Our target is a bacterial pyrroline-5-carboxylate reductase catalytic N-terminal domain-containing protein.

Here is its sequence: MKHKIIIIGTGNVGSALNKGLARAGYEVRAVKKGEIAGDVSWADVIVLAIPFGAVQDVARELKTAADGKIVVDVTNALTPEMQLAMGFTTSGAEELQKALPRAHVVKSFNTVFAQHMSDGLVAGQQLTVFAAGDNETARNVVLELGKAIGFDAIDGGPLQNARQLESLGYFNIQLGYVLGNGTDIGFKLLH

And here is our starting binder, a nanobody, numbered sequentially along its chain: DVQLVESGGGLVQPGGSLRLSCVASGFTFSKSIVGWVRQAPGKGLEWVSYISQLNITRYADSVEGRFAISRDNAKNTLYLQMNRLKPEDTAVYYCAKEYDFILGYYDDVDDIAGQGTQVTVSS

In silico complex, binder last:
């Protein structure tokens, strides 16, 4: 039986993940941030495809409705000036876990540009996606979501490794938007 | 408060040109990636172009070769020169300053700080 997924965020990232997961046979609902009433109780997995600056407000809106659920943090933890927001002694995902202490937060997909999230491909080559989280079952569920979309899904270990994943996502953004490589790029772990 | 004020839109015939401006305040413009998105009638937001703090520029395939983005950090102003306009370019154009708009995390125009400027390309 496939998990029921709510995606919070209907921009290009949320739409790409919706498309990839629906094609893989998951039951998916997508809502805008600020319009999430009711649909959270239906879901097993909550995907936060929203701006980083909105994460704490959405966590407050979710409150105990997220208890026992998997919460997937897809955000890039950056300041408005495009710097790492959290430094190296915490992460956006760890702060989200503090805000939702009875949820199972998993950091994933932030290292992939939106146009590659629906199928996990750049120029016909399979991209790698990582999942980091402290609950092993929740982490494995997110790895299966990545695999079902088309990624080479790699276990990223404990949630503390979100610090590394957020830095890697930031570097992807630097490569694509600042350093001139464009967004038809991605990471591939050779293993 | 962050403010982005777009101007320069209007009605133009196919093949014509327009120059859009966006005056920014409330953030460090020279350190930000800034860009243009547009929303055609009945469609979602479409990324158009960006310019990085290092002056690297990129364009959507649909406008490459016809549009030119530039910035003036001394005036906190972003520009979009639009040439050889087509009916398909008809949209409200918005400037934006955050990675998350470029990365596709915004739901709609209500997440963007500006009011936009209407560009209508019609014969």
């Amino acid at each position: 039986m496939k998990h029921k997924i709510i995606i919070i965020g209907t921009g290009n990232v949320g739409s790409a993940l919706n498309k990839g997961l629906a094609r893989a046979g998951y039951e998916v609902r997508a809502v805008k941030k600020g319009e999430i009433a009711g649909d959270v109780s239906w879901a097993d997995v909550i995907v936060l495809a929203i701006p980083f600056g909105a994460v704490q407000d959405v966590a407050r809106e979710l409150k105990t409705a997220a208890d026992g659920k998997i919460v997937v943090d897809v955000t890039n933890a950056l300041t408005p000036e495009m710097q790492l927001a959290m430094g190296f002694t915490t992460s956006g995902a760890e702060e989200l876990q503090k805000a939702l202490p009875r949820a199972h937060v998993v950091k994933s997909f932030n290292t992939v540009f939106a146009q590659h999230m629906s199928d996990g491909l750049v120029a016909g080559q399979q991209l790698t996606v990582f999942a980091a989280g402290d609950n092993e079952t929740a982490r494995n569920v997110v790895l299966e979501l990545g695999k079902a979309i088309g990624f080479d899904a790699i276990d990223g270990g404990p949630l503390q490794n979100a610090r590394q994943l957020e830095s890697l996502g930031y570097f992807n953004i630097q490569l694509g938007y600042v350093l001139g490589n464009g967004t038809d790029i991605g990471f591939k772990l050779l293993h | 408060d962050v403010q982005l004020v777009e101007s320069g839109g209007g009605l133009v015939q196919p093949g014509g040109s327009l120059r859009l401006s966006c005056v920014a305040s409330g953030f460090t413009f020279s350190k930000s990636i800034v860009g243009w998105v547009r929303q055609a009638p009945g469609k979602g937001l479409e990324w158009v172009s960006y310019i990085s703090q290092l002056n690297i520029t990129r364009y959507a395939d649909s406008v490459e070769g016809r549009f030119a983005i530039s910035r003036d950090n001394a005036k906190n102003t972003l520009y979009l020169q639009m040439n050889r306009l087509k009916p398909e370019d008809t949209a409200v154009y918005y400037c934006a300053k955050e990675y998350d708009f470029i990365l596709g995390y915004y739901d709609d125009v209500d997440d963007i700080a500006g009011q936009g400027t209407q560009v209508t390309v019609s014969s």

Every structure and binding outcome here comes from computation rather than experiment.

We begin with Tyr106Ser. Provided this mutation is present, the binder's hold on the target is predicted to tighten. The tyrosine rests against the target's Pro51, whereas the small serine only grazes Pro51 and Gly11. Next door, the binder's Asp107 gains contact with Gly11 and a salt bridge to the target's Lys32, although some contacts elsewhere are lost. Perhaps removing the ring lets that neighbour settle in. Ser106 joins the baseline, the best design so far, on which each round builds.

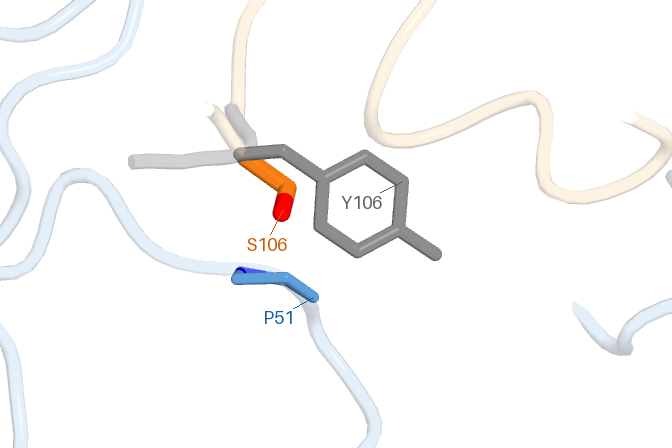
Tyr106Ser beside the target's Pro51, with the old side chain in gray, the new one in orange and the target in blue. The close-ups each come from a single predicted structure, whose polar contacts are dashed; the text goes by what most predictions agree on, which may be fewer bonds.

Round two combines Arg58Gln, Ile102Leu and Leu103Met. This variant is modelled to engage the target less strongly than the baseline does. Leu102 keeps the backbone hydrogen bond to the target's Tyr177 but loses isoleucine's packing against it. Met103 meets the target's Ile173 and Tyr177 as leucine does, and Gln58 hardly reaches the surface. The lost packing may matter, but we cannot separate the three mutations.

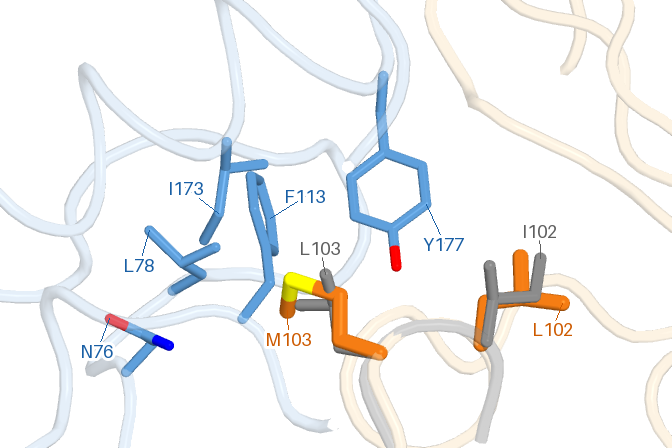
Leu103Met and Ile102Leu, with target residues including Ile173 and Tyr177.

Next come Lys31Asn, Ser52Ile and Gly104Thr. The variant's affinity is estimated to be far lower than the baseline's, and no reliable bound arrangement emerges. In the baseline, Lys31 and Ser52 only skim the target, but Gly104 hydrogen-bonds, backbone to backbone, with the target's Asn12 and Val13. Such a close approach may leave no room for a branched threonine, though this round does not isolate it.

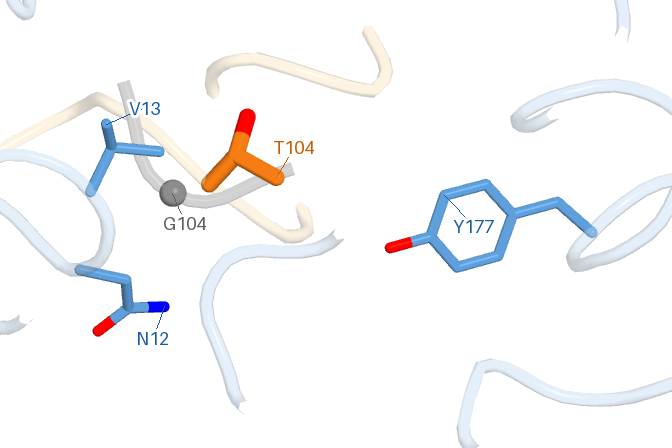
Gly104Thr, with the target's Asn12, Val13 and Tyr177.

Round four is Asp100Glu alone, and predicted binding deteriorates. The longer glutamate still lies against the target's Pro51 and adds a hydrogen bond to the backbone of its Phe52. Meanwhile, the binder's Asp107 loses its salt bridge to the target's Lys32. The local gain may simply be worth less than that loss.

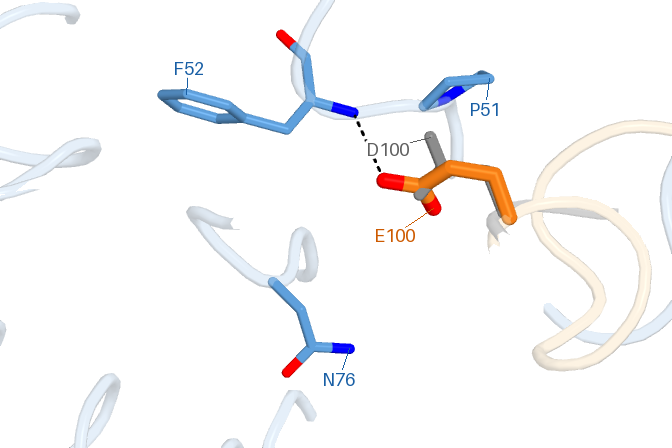
Asp100Glu, with the target's Pro51, Phe52 and Asn76.

Round five brings Ser52Leu, Asp100Glu and Leu103Phe. With these, the binder is expected to grip the target far better. Phe103 keeps leucine's contacts with the target's Ile173 and Tyr177 and also reaches its Met82. The binder's Leu52 and Gln53 now press against that methionine too, and Gln53 hydrogen-bonds to its backbone. Glu100 stays on the target's Pro51.

Enclosing a flexible, greasy methionine plausibly outweighs the packing that the binder's Ile33 and Tyr50 give up around the target's Tyr177. Still, no single mutation can claim the credit, and all three enter the baseline.

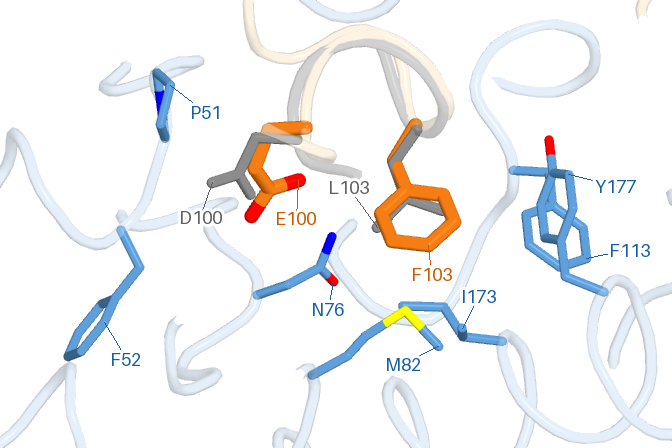
Leu103Phe and Asp100Glu, with target residues including Pro51, Met82, Ile173 and Tyr177.

Now take Arg58Gln, Asp107Tyr and Asp110Ser. Provided these are present, the predicted hold loosens sharply, and the binder cannot be placed with confidence. In the baseline, Arg58 now contacts the target's Tyr177, while Asp110 has no lasting partner. Asp107 sits against the target's Thr10 and Gly11, hydrogen-bonds to Thr10 and pairs with its Lys32. A bulky, neutral tyrosine cannot keep that salt bridge, which makes it our main suspect.

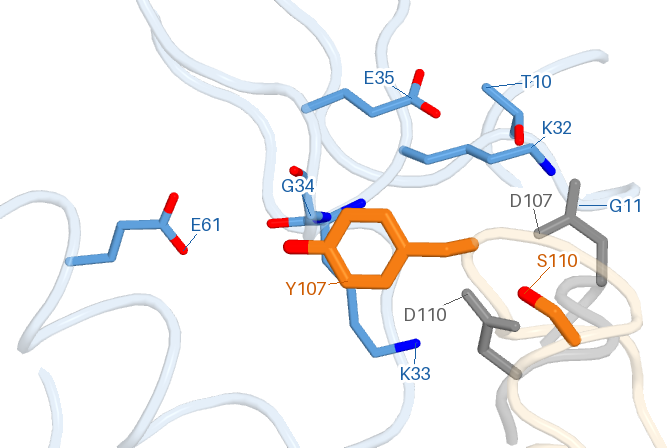
Asp107Tyr and Asp110Ser, laid onto the earlier design's pose, with target residues including Thr10, Gly11, Lys32 and Lys33.

Round seven tries Glu98Val, Tyr105Val and Ser106Tyr. This variant is computed to engage the target far less strongly than the baseline, with no dependable picture of the complex. Glu98 ordinarily leans on the target's Pro51, which Ser106 just brushes. Tyr105 has much more to lose: it nestles among the target's Val13, Ala49, Ile50, Pro51, Val74, Thr75 and Asn76, and hydrogen-bonds to the Val74 backbone. Valine is probably too short to fill that pocket and has no hydroxyl, although the other mutations may contribute.

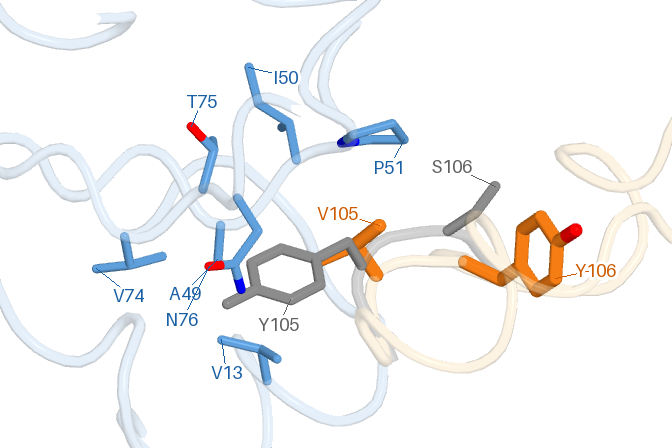
Tyr105Val and Ser106Tyr, with target residues including Val13, Pro51, Val74 and Asn76.

Round eight is Val109Leu. Its estimated affinity is far lower than the baseline's. Yet neither side chain makes a persistent contact with the target. Elsewhere, the binder's Gln53 lets go of the target's Met82, and its Ile33 leaves the target's Glu81, while new contacts form with target residues Val178 and Phe52. The effect may be indirect, and the contacts do not really explain its size.

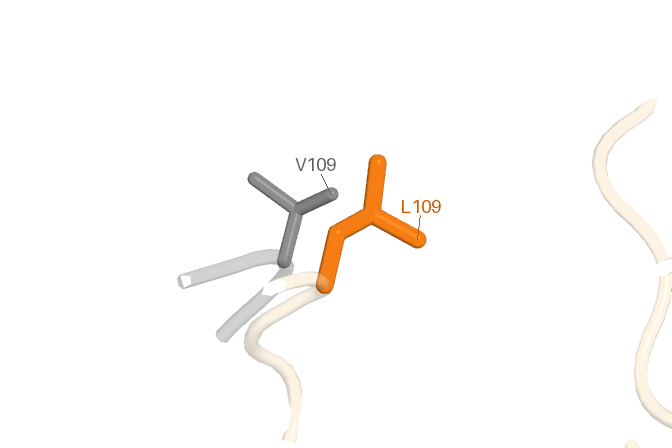
Val109Leu, with no target residue close enough to be drawn.

Round nine combines Arg58Gln, Ile102Leu and Val109Leu. After these mutations, predicted binding improves. Gln58, like arginine, lies against the target's Tyr177 and hydrogen-bonds to its backbone. Leu102 keeps the packing on Tyr177 and adds a backbone hydrogen bond that Ile102 lacks in the current baseline. Leu109 still has no steady partner.

That hydrogen bond may help, but it hardly explains why Val109Leu, so costly alone, is now tolerated. Each of these mutations has appeared in a losing variant, so context evidently matters. All three join the baseline.

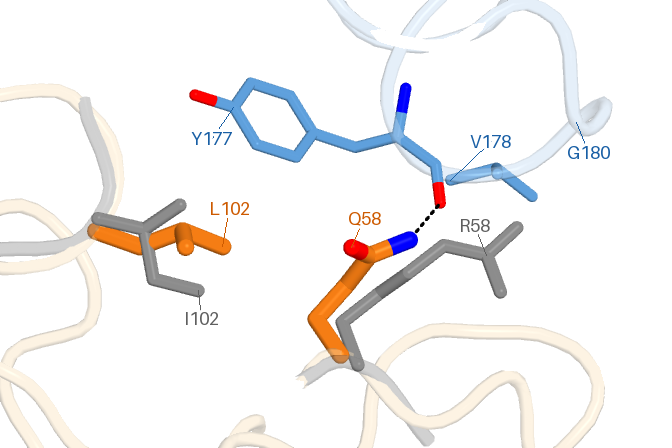
Arg58Gln and Ile102Leu, with the target's Tyr177, Val178 and Gly180.

Next we have Lys31Tyr, Ile56Val and Asp111Gln. With these, the modelled grip is worse. Binder position 31 still only grazes the target's Glu81, and the smaller Val56 still meets its Val178. Neutral Gln111 gives up the salt bridge to the target's Lys33, but the binder's Asp108 and Asp110 pick up that lysine. The replacement pairings may be less useful, though the contacts give no clear cause.

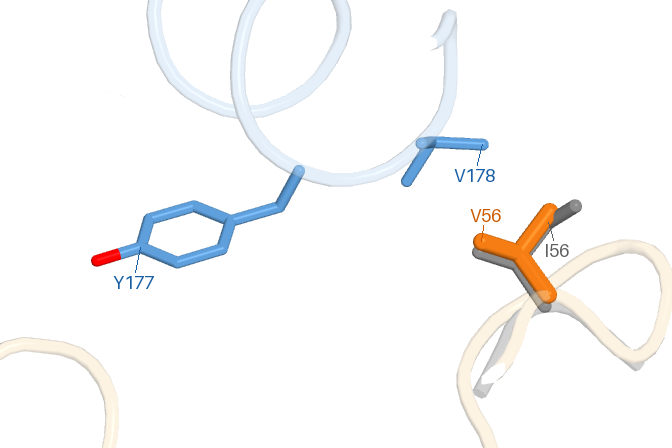
Ile56Val, with the target's Tyr177 and Val178.

Round eleven is Gly104Arg. Once it is present, the binder's hold is expected to loosen drastically. No trustworthy placement remains, and this time the change at 104 stands alone. Glycine's tiny size and backbone freedom probably allow the close pairing with the target's Asn12 and Val13, which would fit the earlier threonine result as well.

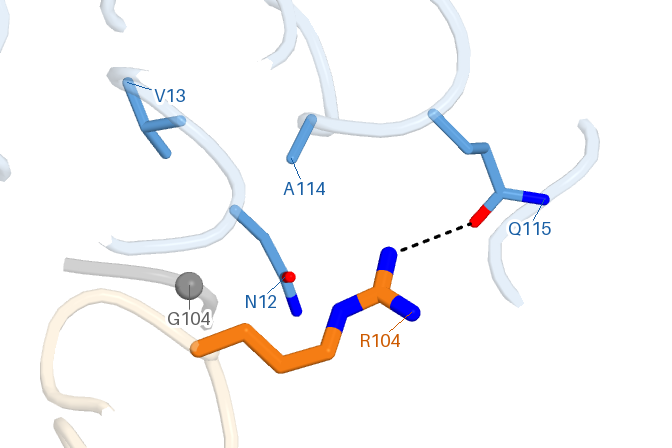
Gly104Arg, with the target's Asn12, Val13, Ala114 and Gln115.

Round twelve tries Gln58Tyr. This variant is predicted to engage the target less strongly than the baseline. Tyrosine preserves the contacts with the target's Tyr177 and adds a hydrogen bond to the backbone of its Gly176. However, the binder's Gln53 loses the target's Met82, and its Tyr99 no longer nestles against the target's Thr79. The larger ring may tip the binder away from that loop.

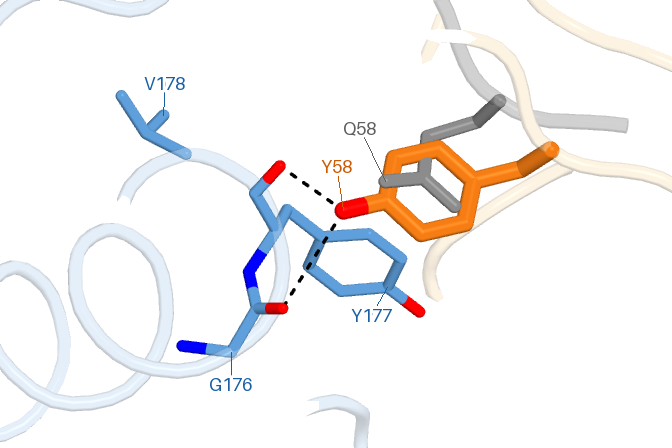
Gln58Tyr, with the target's Gly176, Tyr177 and Val178.

Now consider Phe103Trp. Affinity is estimated to fall far below the baseline's. Tryptophan touches the same target residues, Met82, Ile173 and Tyr177, and the binder's Asp108 even gains a salt bridge to the target's Lys33. So the contacts do not explain the drop. Possibly the larger double ring fits this hydrophobic site awkwardly.

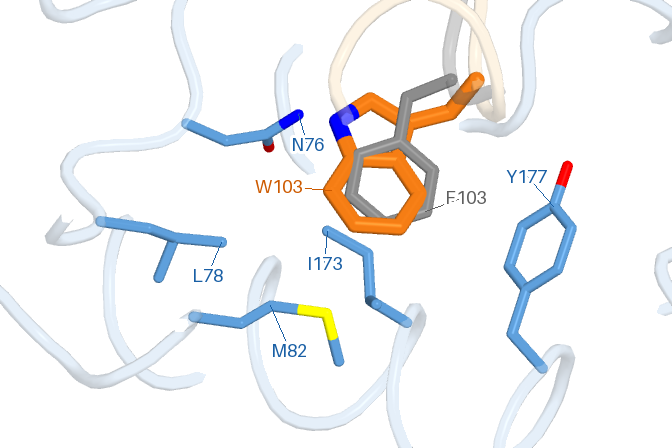
Phe103Trp, with target residues including Met82, Ile173 and Tyr177.

Round fourteen restores three starting residues through Gln58Arg, Glu100Asp and Phe103Leu. Computed binding deteriorates. Positions 58 and 100 keep their partners, but Leu103 holds only the target's Ile173 and Tyr177, missing Met82. This fits the idea that phenylalanine usefully spans the site, although the round does not test it alone.

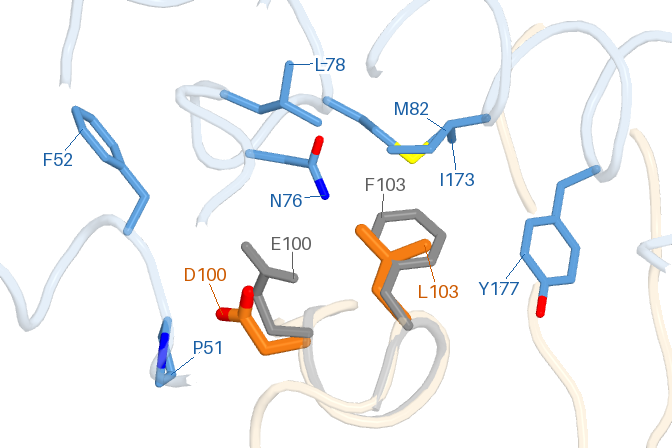
Phe103Leu and Glu100Asp, with target residues including Pro51, Met82, Ile173 and Tyr177.

Round fifteen brings Ile33Met, Ile56Tyr and Glu100Leu. With these, the binder is predicted to grip far worse, and its position on the target becomes uncertain. In the baseline, these residues rest on the target's Met82, Val178 and Pro51, respectively. Longer or bulkier replacements for the isoleucines could crowd the interface, or losing the charge at 100 could unsettle the loop. We cannot tell which.

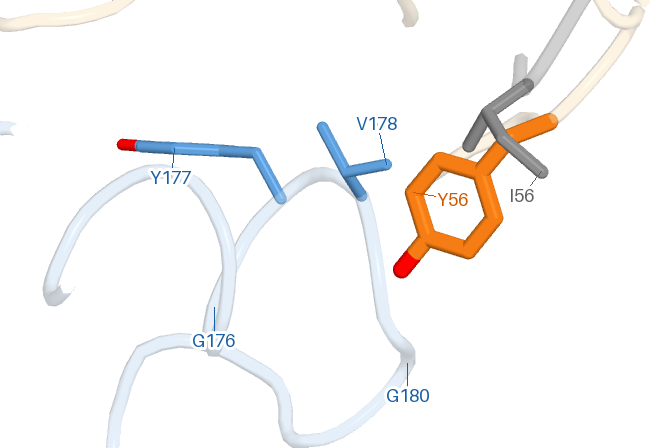
Ile56Tyr, with the target's Gly176, Tyr177, Val178 and Gly180.

The best design overall is therefore the one from round nine, carrying Ser52Leu, Arg58Gln, Asp100Glu, Ile102Leu, Leu103Phe, Tyr106Ser and Val109Leu. It is predicted to bind far better than the starting nanobody, with a confidently modelled interface.

Here is its sequence: DVQLVESGGGLVQPGGSLRLSCVASGFTFSKSIVGWVRQAPGKGLEWVSYILQLNITQYADSVEGRFAISRDNAKNTLYLQMNRLKPEDTAVYYCAKEYEFLFGYSDDLDDIAGQGTQVTVSS

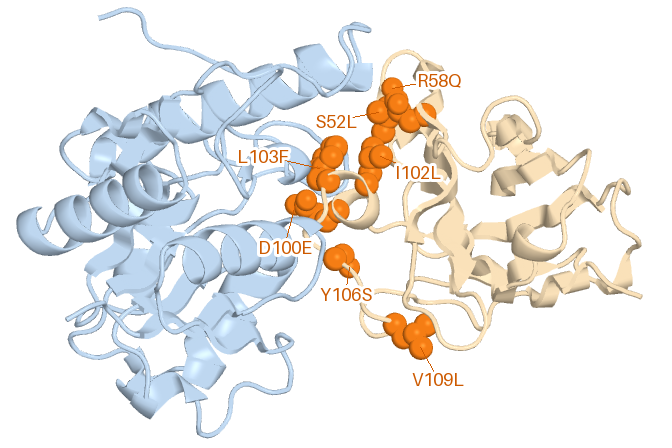
The whole final complex, with the target in pale blue, the binder in pale orange and the side chains that differ from the start as orange spheres.

So what does this target want from a binder? At the centre, the predictions favor glycine at 104, pairing with the backbone of the target's Asn12 and Val13, and tyrosine at 105, filling the pocket around the target's Pro51 and Val74. Beside them, they favor a small serine at 106. The best design also keeps aspartates at 107 and 111, facing the target's Lys32 and Lys33, though these, like Tyr105, are only ever changed alongside other residues.

Around the target's Met82, Ile173, Tyr177 and Val178, the predictions favor well-fitted hydrophobic side chains: phenylalanine at 103, supported by the binder's Ile33, Leu52, Ile56, Tyr99 and Leu102. Glutamines at 53 and 58 add hydrogen bonds to the target's backbone.

They disfavor replacing Gly104, enlarging 103 to tryptophan or putting tyrosine at 58, and probably also shrinking Tyr105 or removing the charge at 107. An extra hydrogen bond does not assure better predicted binding when other contacts slip, and Glu100 and Leu109 appear in favored designs only with accompanying mutations, so judge each change in the design that will carry it.